Q: Which surface does this 79-residue minibinder cover? Its target is a bacterial zinc finger CHC2-type domain-containing protein.

Target: MKRFTQNDLFELRNHIPIDGLIENRLKMPAKLSEGHFRFLCPLCGEFQTATNPKTNLARCFRCEKNFNTIDMVMTCEKTTFVETVNILKTYRQKLKQGRRSPDSRNSIPDAFQRTENALEAQEEHK

Starting binder: MKYTAKEAFEKIKKLLEKGEDFDELYEVFKYLSKNKKGAEELKDLAKEYKDTGDKQLGEDILDIAKTDIRYSKYLEEEQ

In silico complex, binder last:
């Protein structure tokens, strides 16, 4: 009996935004610089990093290494693969429930929602 | 289509270098990932890679493709 399908792993790698995972779940030092989300590399401790929203990968340019969501959790939390997948499944479920949970740490990114609301308010002034 | 995971990865690498045969690339991605939606997304990234020449994007596509090799042992069950 297989514990995980490859589709499960695809969803956890690609449909959990890695920026939010890094900042809100893993609480890693991070900053925005020149339009890039820069995180503190868990291996070398440098900010020569960026995430790529097209691939949902975090890269350290000093280490020349990519991290997907699974890699990042395993590295930062030192968890087993199975523990990591369960962590990501729980986090993903909280993202889906974002506005219904009063615990704001699992909400959908506010910037996207606030931009939508601002556009609607501007159209009212037409 | 009868590839080991390593053979499929090498095929993807060669197809990306050619910048052709995106339907074949899709089939090899689908075979490797067993995920039609994921294979479609990777095919679109490969087309963007050809169009832009973004070397980082090409490396990211390969890294996504080989993830199935890295995690295949966790998908198998001892029985």
């Amino acid at each position: 009996m297989k514990r995980f399908t490859q589709n499960d792993l695809f969803e956890l790698r690609n449909h959990i935004p890695i920026d939010g995972l890094i900042e809100n779940r893993l609480k890693m030092p991070a900053k925005l610089s020149e339009g890039h989300f820069r995180f503190l590399c868990p291996l070398c401790g440098e900010f020569q990093t960026a995430t790529n929203p097209k691939t949902n990968l975090a890269r350290c340019f000093r280490c020349e290494k990519n991290f997907n969501t699974i890699d990042m959790v395993m590295t930062c939390e030192k968890t087993t693969f199975v523990e990591t997948v369960n962590i990501l499944k729980t986090y993903r479920q909280k993202l889906k429930q974002g506005r219904r949970s009063p615990d704001s740490r699992n909400s959908i990114p506010d910037a996207f929602q606030r931009t939508e609301n601002a556009l609607e308010a501007q159209e009212e002034h037409k | 289509m009868k590839y080991t995971a390593k053979e499929a990865f090498e095929k993807i690498k060669k197809l990306l270098e050619k910048g052709e045969d995106f339907d074949e690339l899709y089939e090899v991605f689908k075979y490797l990932s067993k995920n039609k939606k994921g294979a479609e997304e990777l095919k679109d990234l490969a087309k963007e890679y050809k169009d832009t020449g973004d070397k980082q994007l090409g490396e990211d596509i390969l890294d996504i493709a080989k993830t199935d090799i890295r995690y295949s042992k966790y998908l198998e069950e001892e029985q």

A: It covers the target's N-terminal stretch from F4 to R13, a strand-and-loop patch from N52 to N66, and helical residues I70, D71 and F81, largely with its own helix 4. All structures and outcomes here are computed predictions, untested by experiment.

Q: Binder E48 and E59 form salt bridges with target K54 and R59, while binder Y71 touches target I70, D71 and F81. Does E48F+E59L+Y71A make it stickier?

A: No, it is predicted to be less sticky. No reliable pose emerges. Losing the tyrosine ring may matter, but the edits cannot be separated.

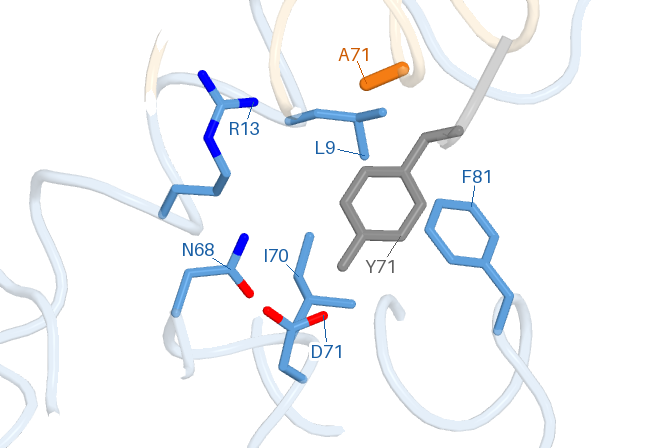
Y71A, overlaid on the earlier pose near target I70, D71 and F81, with the old side chain gray, the new orange and target residues blue. Here and below, any dashes link polar atoms that lie close in one sampled model; a bond that most other predictions lack is treated as absent in the text.

Q: Binder K6 and K73 make no lasting target contact. Does K6Q+K73P leave binding unchanged?

A: No, predicted binding goes up, and this becomes the reference for further edits. Binder P73 makes a backbone hydrogen bond to target R3, and binder Y74 and E76 pair with the backbone of target F4. That pairing may explain the gain, though neither edit is isolated.

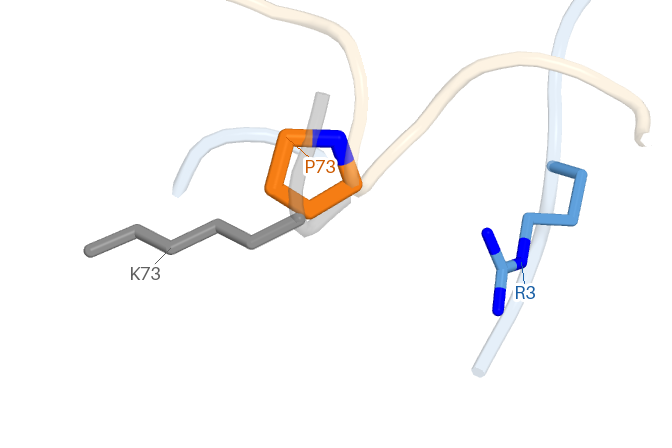
K73P beside target R3.

Q: Binder E76 lies against target R3, F4 and T5. Is binding lower or higher after E76I?

A: Lower, as modelled. Isoleucine keeps the backbone bond and touches target K2, R3 and F4. An acid probably suits this basic stretch better.

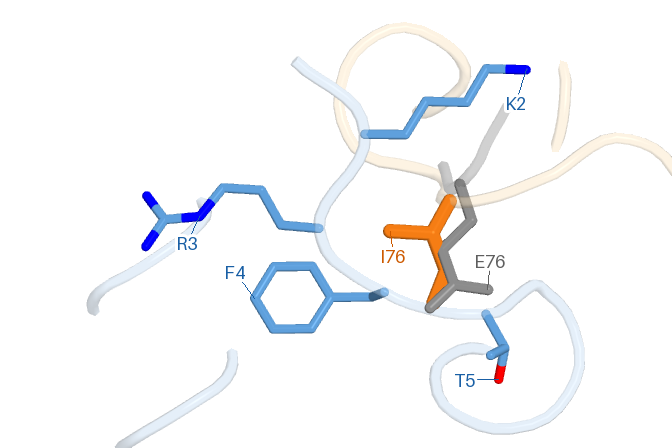
E76I among target K2, R3, F4 and T5.

Q: Binder D60, in helix 4, rests against target T55 and L57 and hydrogen-bonds to N66. What does D60Y do to the strength of the complex?

A: It greatly weakens the predicted complex, leaving no dependable pose. The ring may be too bulky for this site.

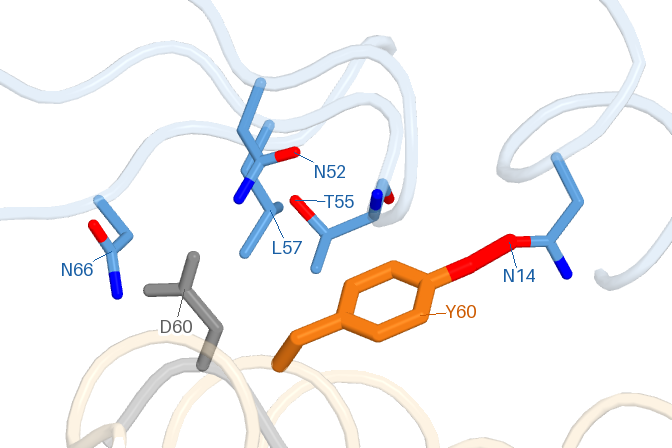
D60Y near target N52, T55, L57 and N66.

Q: Claim: D60F, replacing that same aspartate, binds better than the reference. Agree or disagree?

A: Disagree; it is predicted to bind far worse, again without a trustworthy pose. Both aromatics fare badly, suggesting a need for a small hydrogen-bond acceptor.

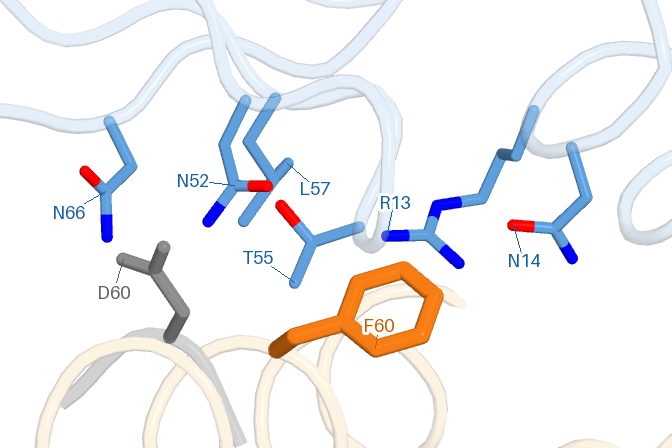
D60F near target N52, T55, L57 and N66.

Q: Binder S33, in helix 2, only grazes target Q6. Verdict on S33N?

A: Detrimental, by prediction. Asparagine is just as peripheral, and binder Y71 gains contact with target L9. The contacts do not explain the loss.

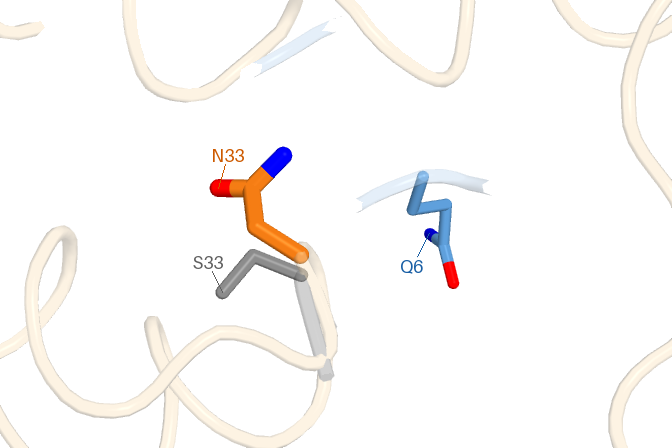
S33N beside target Q6.

Q: Binder K37, in helix 3, brushes target H15. Does K37G make the binder stickier?

A: No, it is expected to be less sticky, despite small contact gains elsewhere. Glycine just reaches target F10, and its flexibility may destabilize the helix.

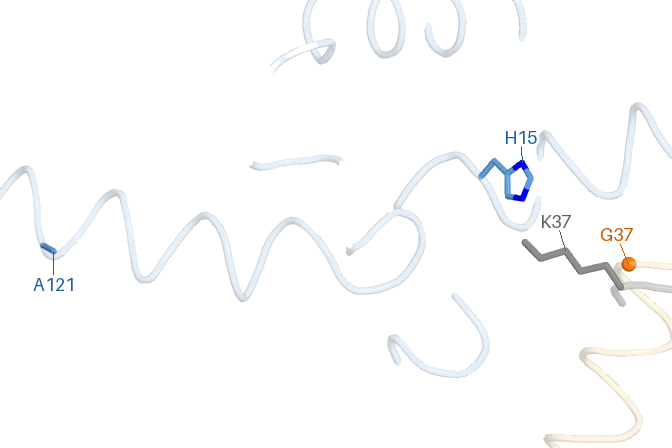
K37G with target H15 and A121.

Q: Binder G38 skims target F10, while binder P73 bonds to target R3 and binder E77 grazes it. Does G38S+P73K+E77D leave binding unchanged?

A: No, computed binding goes down. The serine brushes target F10 and R13, the aspartate has no stable partner, and the restored lysine lacks proline's backbone bond. That loss may contribute.

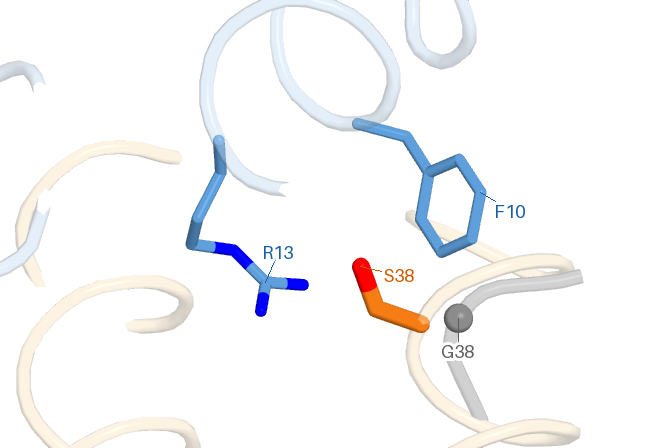
G38S near target F10 and R13, with the old binder overlaid on the new pose.

Q: Binder E59, in helix 4, forms a salt bridge with target R59. Is binding lower or higher after E59I?

A: Much higher in the prediction, making this the reference. Isoleucine only brushes target R59 and N66, while binder Y71 gains contact with target L9. Perhaps the bridge scarcely repays the cost of shedding water, or the helix settles better without it.

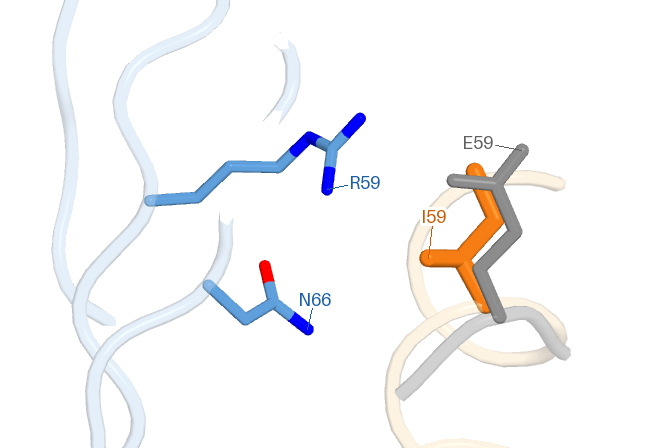
E59I beside target R59 and N66.

Q: Binder E41 grazes target F10, binder E76 lies along target R3 and F4, and binder E78 has no regular partner. What does E41F+E76I+E78D do to the complex?

A: It weakens it, as modelled. Yet the phenylalanine meets target F10, N14 and T55, and the aspartate hydrogen-bonds to target T5. E76I, unfavorable alone earlier, may offset these additions.

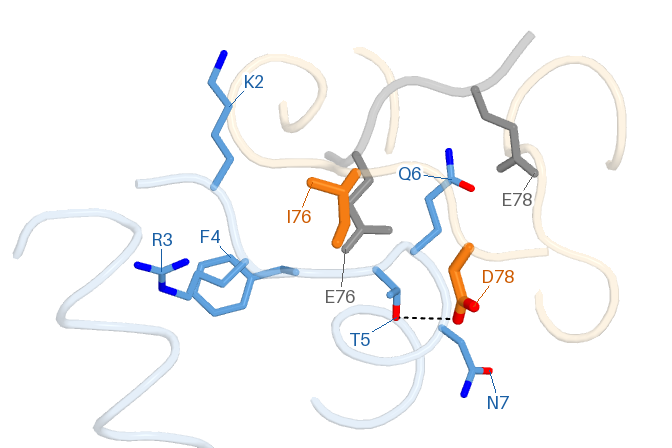
E76I+E78D along target K2 through N7.

Q: Binder S33 and G38 lightly touch target Q6 and F10, respectively. Claim: S33T+G38S beats the reference. Agree or disagree?

A: Disagree; predicted binding is far worse. Binder S38, K37 and E41 now press against target F10, while binder L32 and D68 lose hydrogen bonds to target Q6. Added bulk may shift the fit unfavorably.

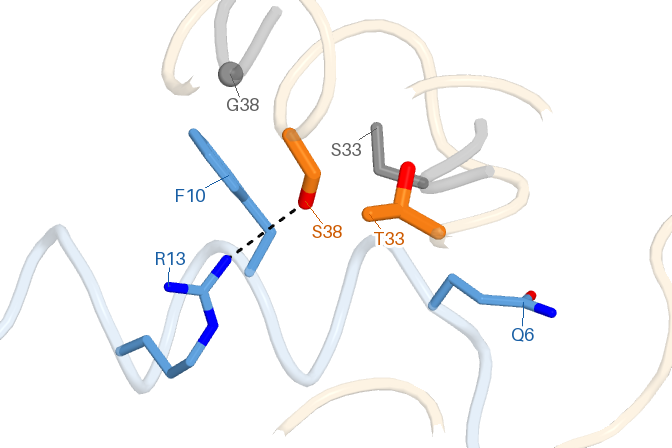
S33T+G38S near target Q6, F10 and R13.

Q: Binder E48 pairs with target K54, binder L57 skims target T55, and binder E78 is unengaged. Verdict on E48N+L57P+E78Q?

A: Strongly detrimental in the prediction, with no reliable pose. Proline probably disrupts helix 4 here, and asparagine cannot keep the salt bridge, but their shares are unknown.

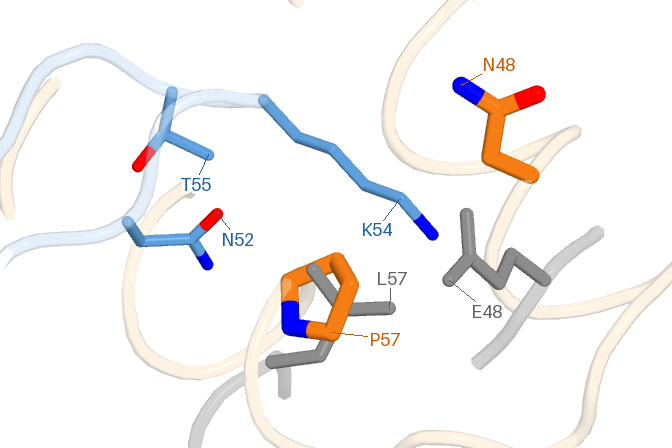
E48N+L57P near target N52, K54 and T55.

Q: Binder K34 touches target Q6, binder I64 meets target T55 and L57, and binder Y74 leans on target F81. Does K34S+I64A+Y74F make the binder stickier?

A: No, it is predicted to be far less sticky, and its placement becomes uncertain. Shortening two contacting side chains plausibly removes useful packing.

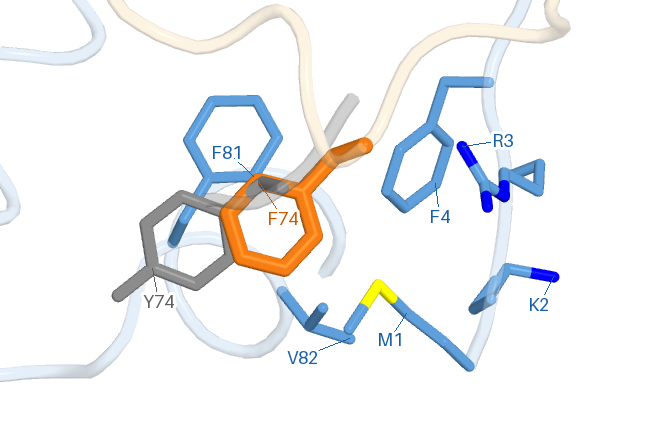
Y74F near target R3, F4, F81 and V82.

Q: Binder D68, in helix 4, hydrogen-bonds to target Q6, while binder S33 and G38 remain marginal contacts. Does S33T+G38S+D68Y leave binding unchanged?

A: No, predicted binding goes up, and all three edits enter the reference. The tyrosine lies against target Q6 and L9 and hydrogen-bonds to R13, while binder K37 gains a salt bridge to target E11. Since S33T+G38S alone fares far worse, D68Y makes the difference in this combination. Its ring likely suits the leucine while its hydroxyl reaches the arginine.

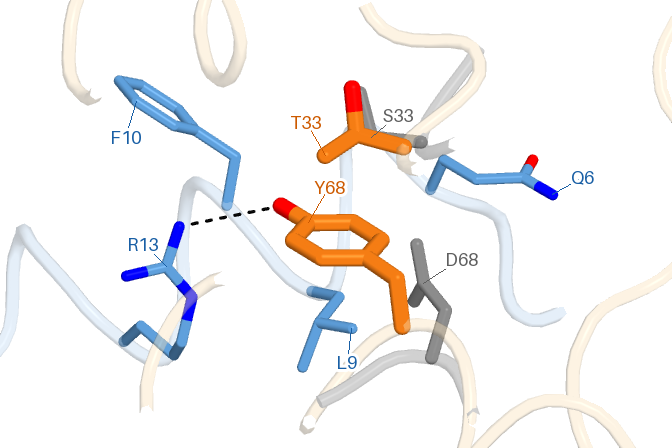
S33T+D68Y near target Q6, L9, F10 and R13, with the old binder overlaid on the new pose.

Q: Binder E41 now touches target F10, pairs with R13 and hydrogen-bonds to N14; binder E76 pairs with target R3. Is binding lower or higher after E41F+E76I?

A: Much lower, as computed. The phenylalanine meets target F10 and N14, and the isoleucine target K2, R3 and F4. That packing apparently cannot replace the salt bridges.

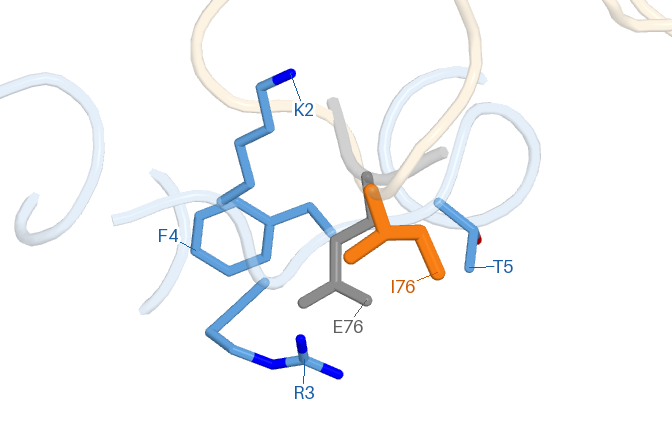
E76I beside target K2, R3, F4 and T5.

Q: Binder L75 nestles against target F4, T5 and Q6, next to binder E76's salt bridge. What does L75V+E76I do to the complex?

A: It weakens it sharply in the prediction. Valine no longer reaches target F4, and isoleucine cannot pair with the charge of target R3. New backbone bonds from binder Y74 seem not to compensate.

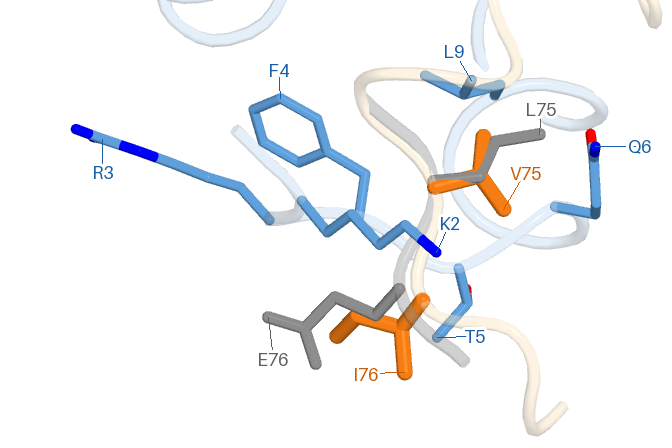
L75V+E76I near target K2 through Q6 and L9.

Q: Binder N35 touches target Q6, binder I59 grazes target R59 and N66, and binder T67 skims target L9, R13 and N68. Claim: N35F+I59E+T67S beats the reference. Agree or disagree?

A: Disagree; it is expected to bind far worse. The phenylalanine covers target Q6, N7 and F10 and the bridge to target R59 returns, but binder Y68 loses its hold on target Q6 and R13. Undoing E59I probably contributes.

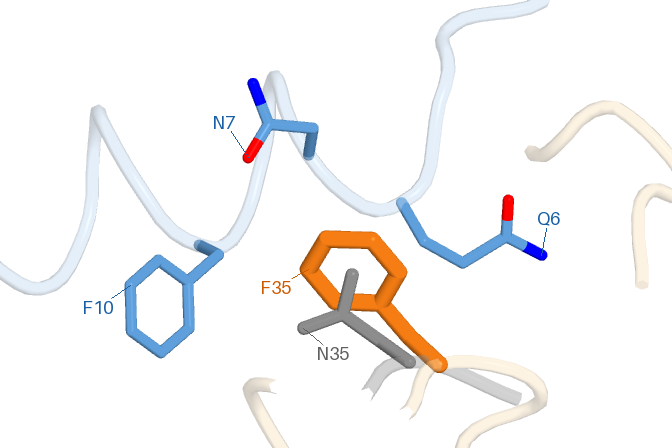
N35F near target Q6, N7 and F10.

Q: Which design comes out best?

A: The one carrying K6Q+S33T+G38S+E59I+D68Y+K73P. It is predicted to bind far better than the start, with a confidently modelled interface.

Final binder: MKYTAQEAFEKIKKLLEKGEDFDELYEVFKYLTKNKKSAEELKDLAKEYKDTGDKQLGIDILDIAKTYIRYSPYLEEEQ

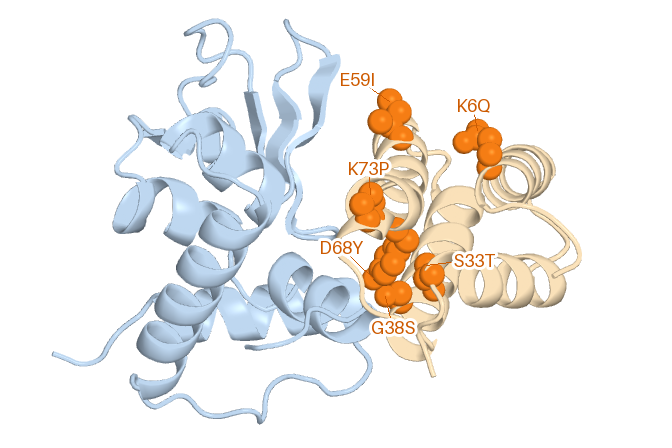
The final complex, with the target pale blue, the binder pale orange and side chains that differ from the start as orange spheres.

Q: What does this target want from a binder?

A: On binder helix 4, the predictions favor a small, polar D60 for target N52, T55 and N66, with isoleucine rather than glutamate at binder position 59. They favor tyrosines further along: binder Y68 against target Q6, L9 and R13, and binder Y71 against target I70, D71 and F81. Around these, binder E41, E48 and E76 supply acids for target R13, K54 and R3, while the binder's tail holds target F4 through a leucine at 75 and backbone pairing. Several of these preferences rest only on combined edits.

In the binder, the predictions disfavor aromatics at 60, isoleucine at 76, glycine at 37, asparagine at 33, S33T+G38S without D68Y, and probably proline at 57. Extra contacts alone do not ensure better predicted binding.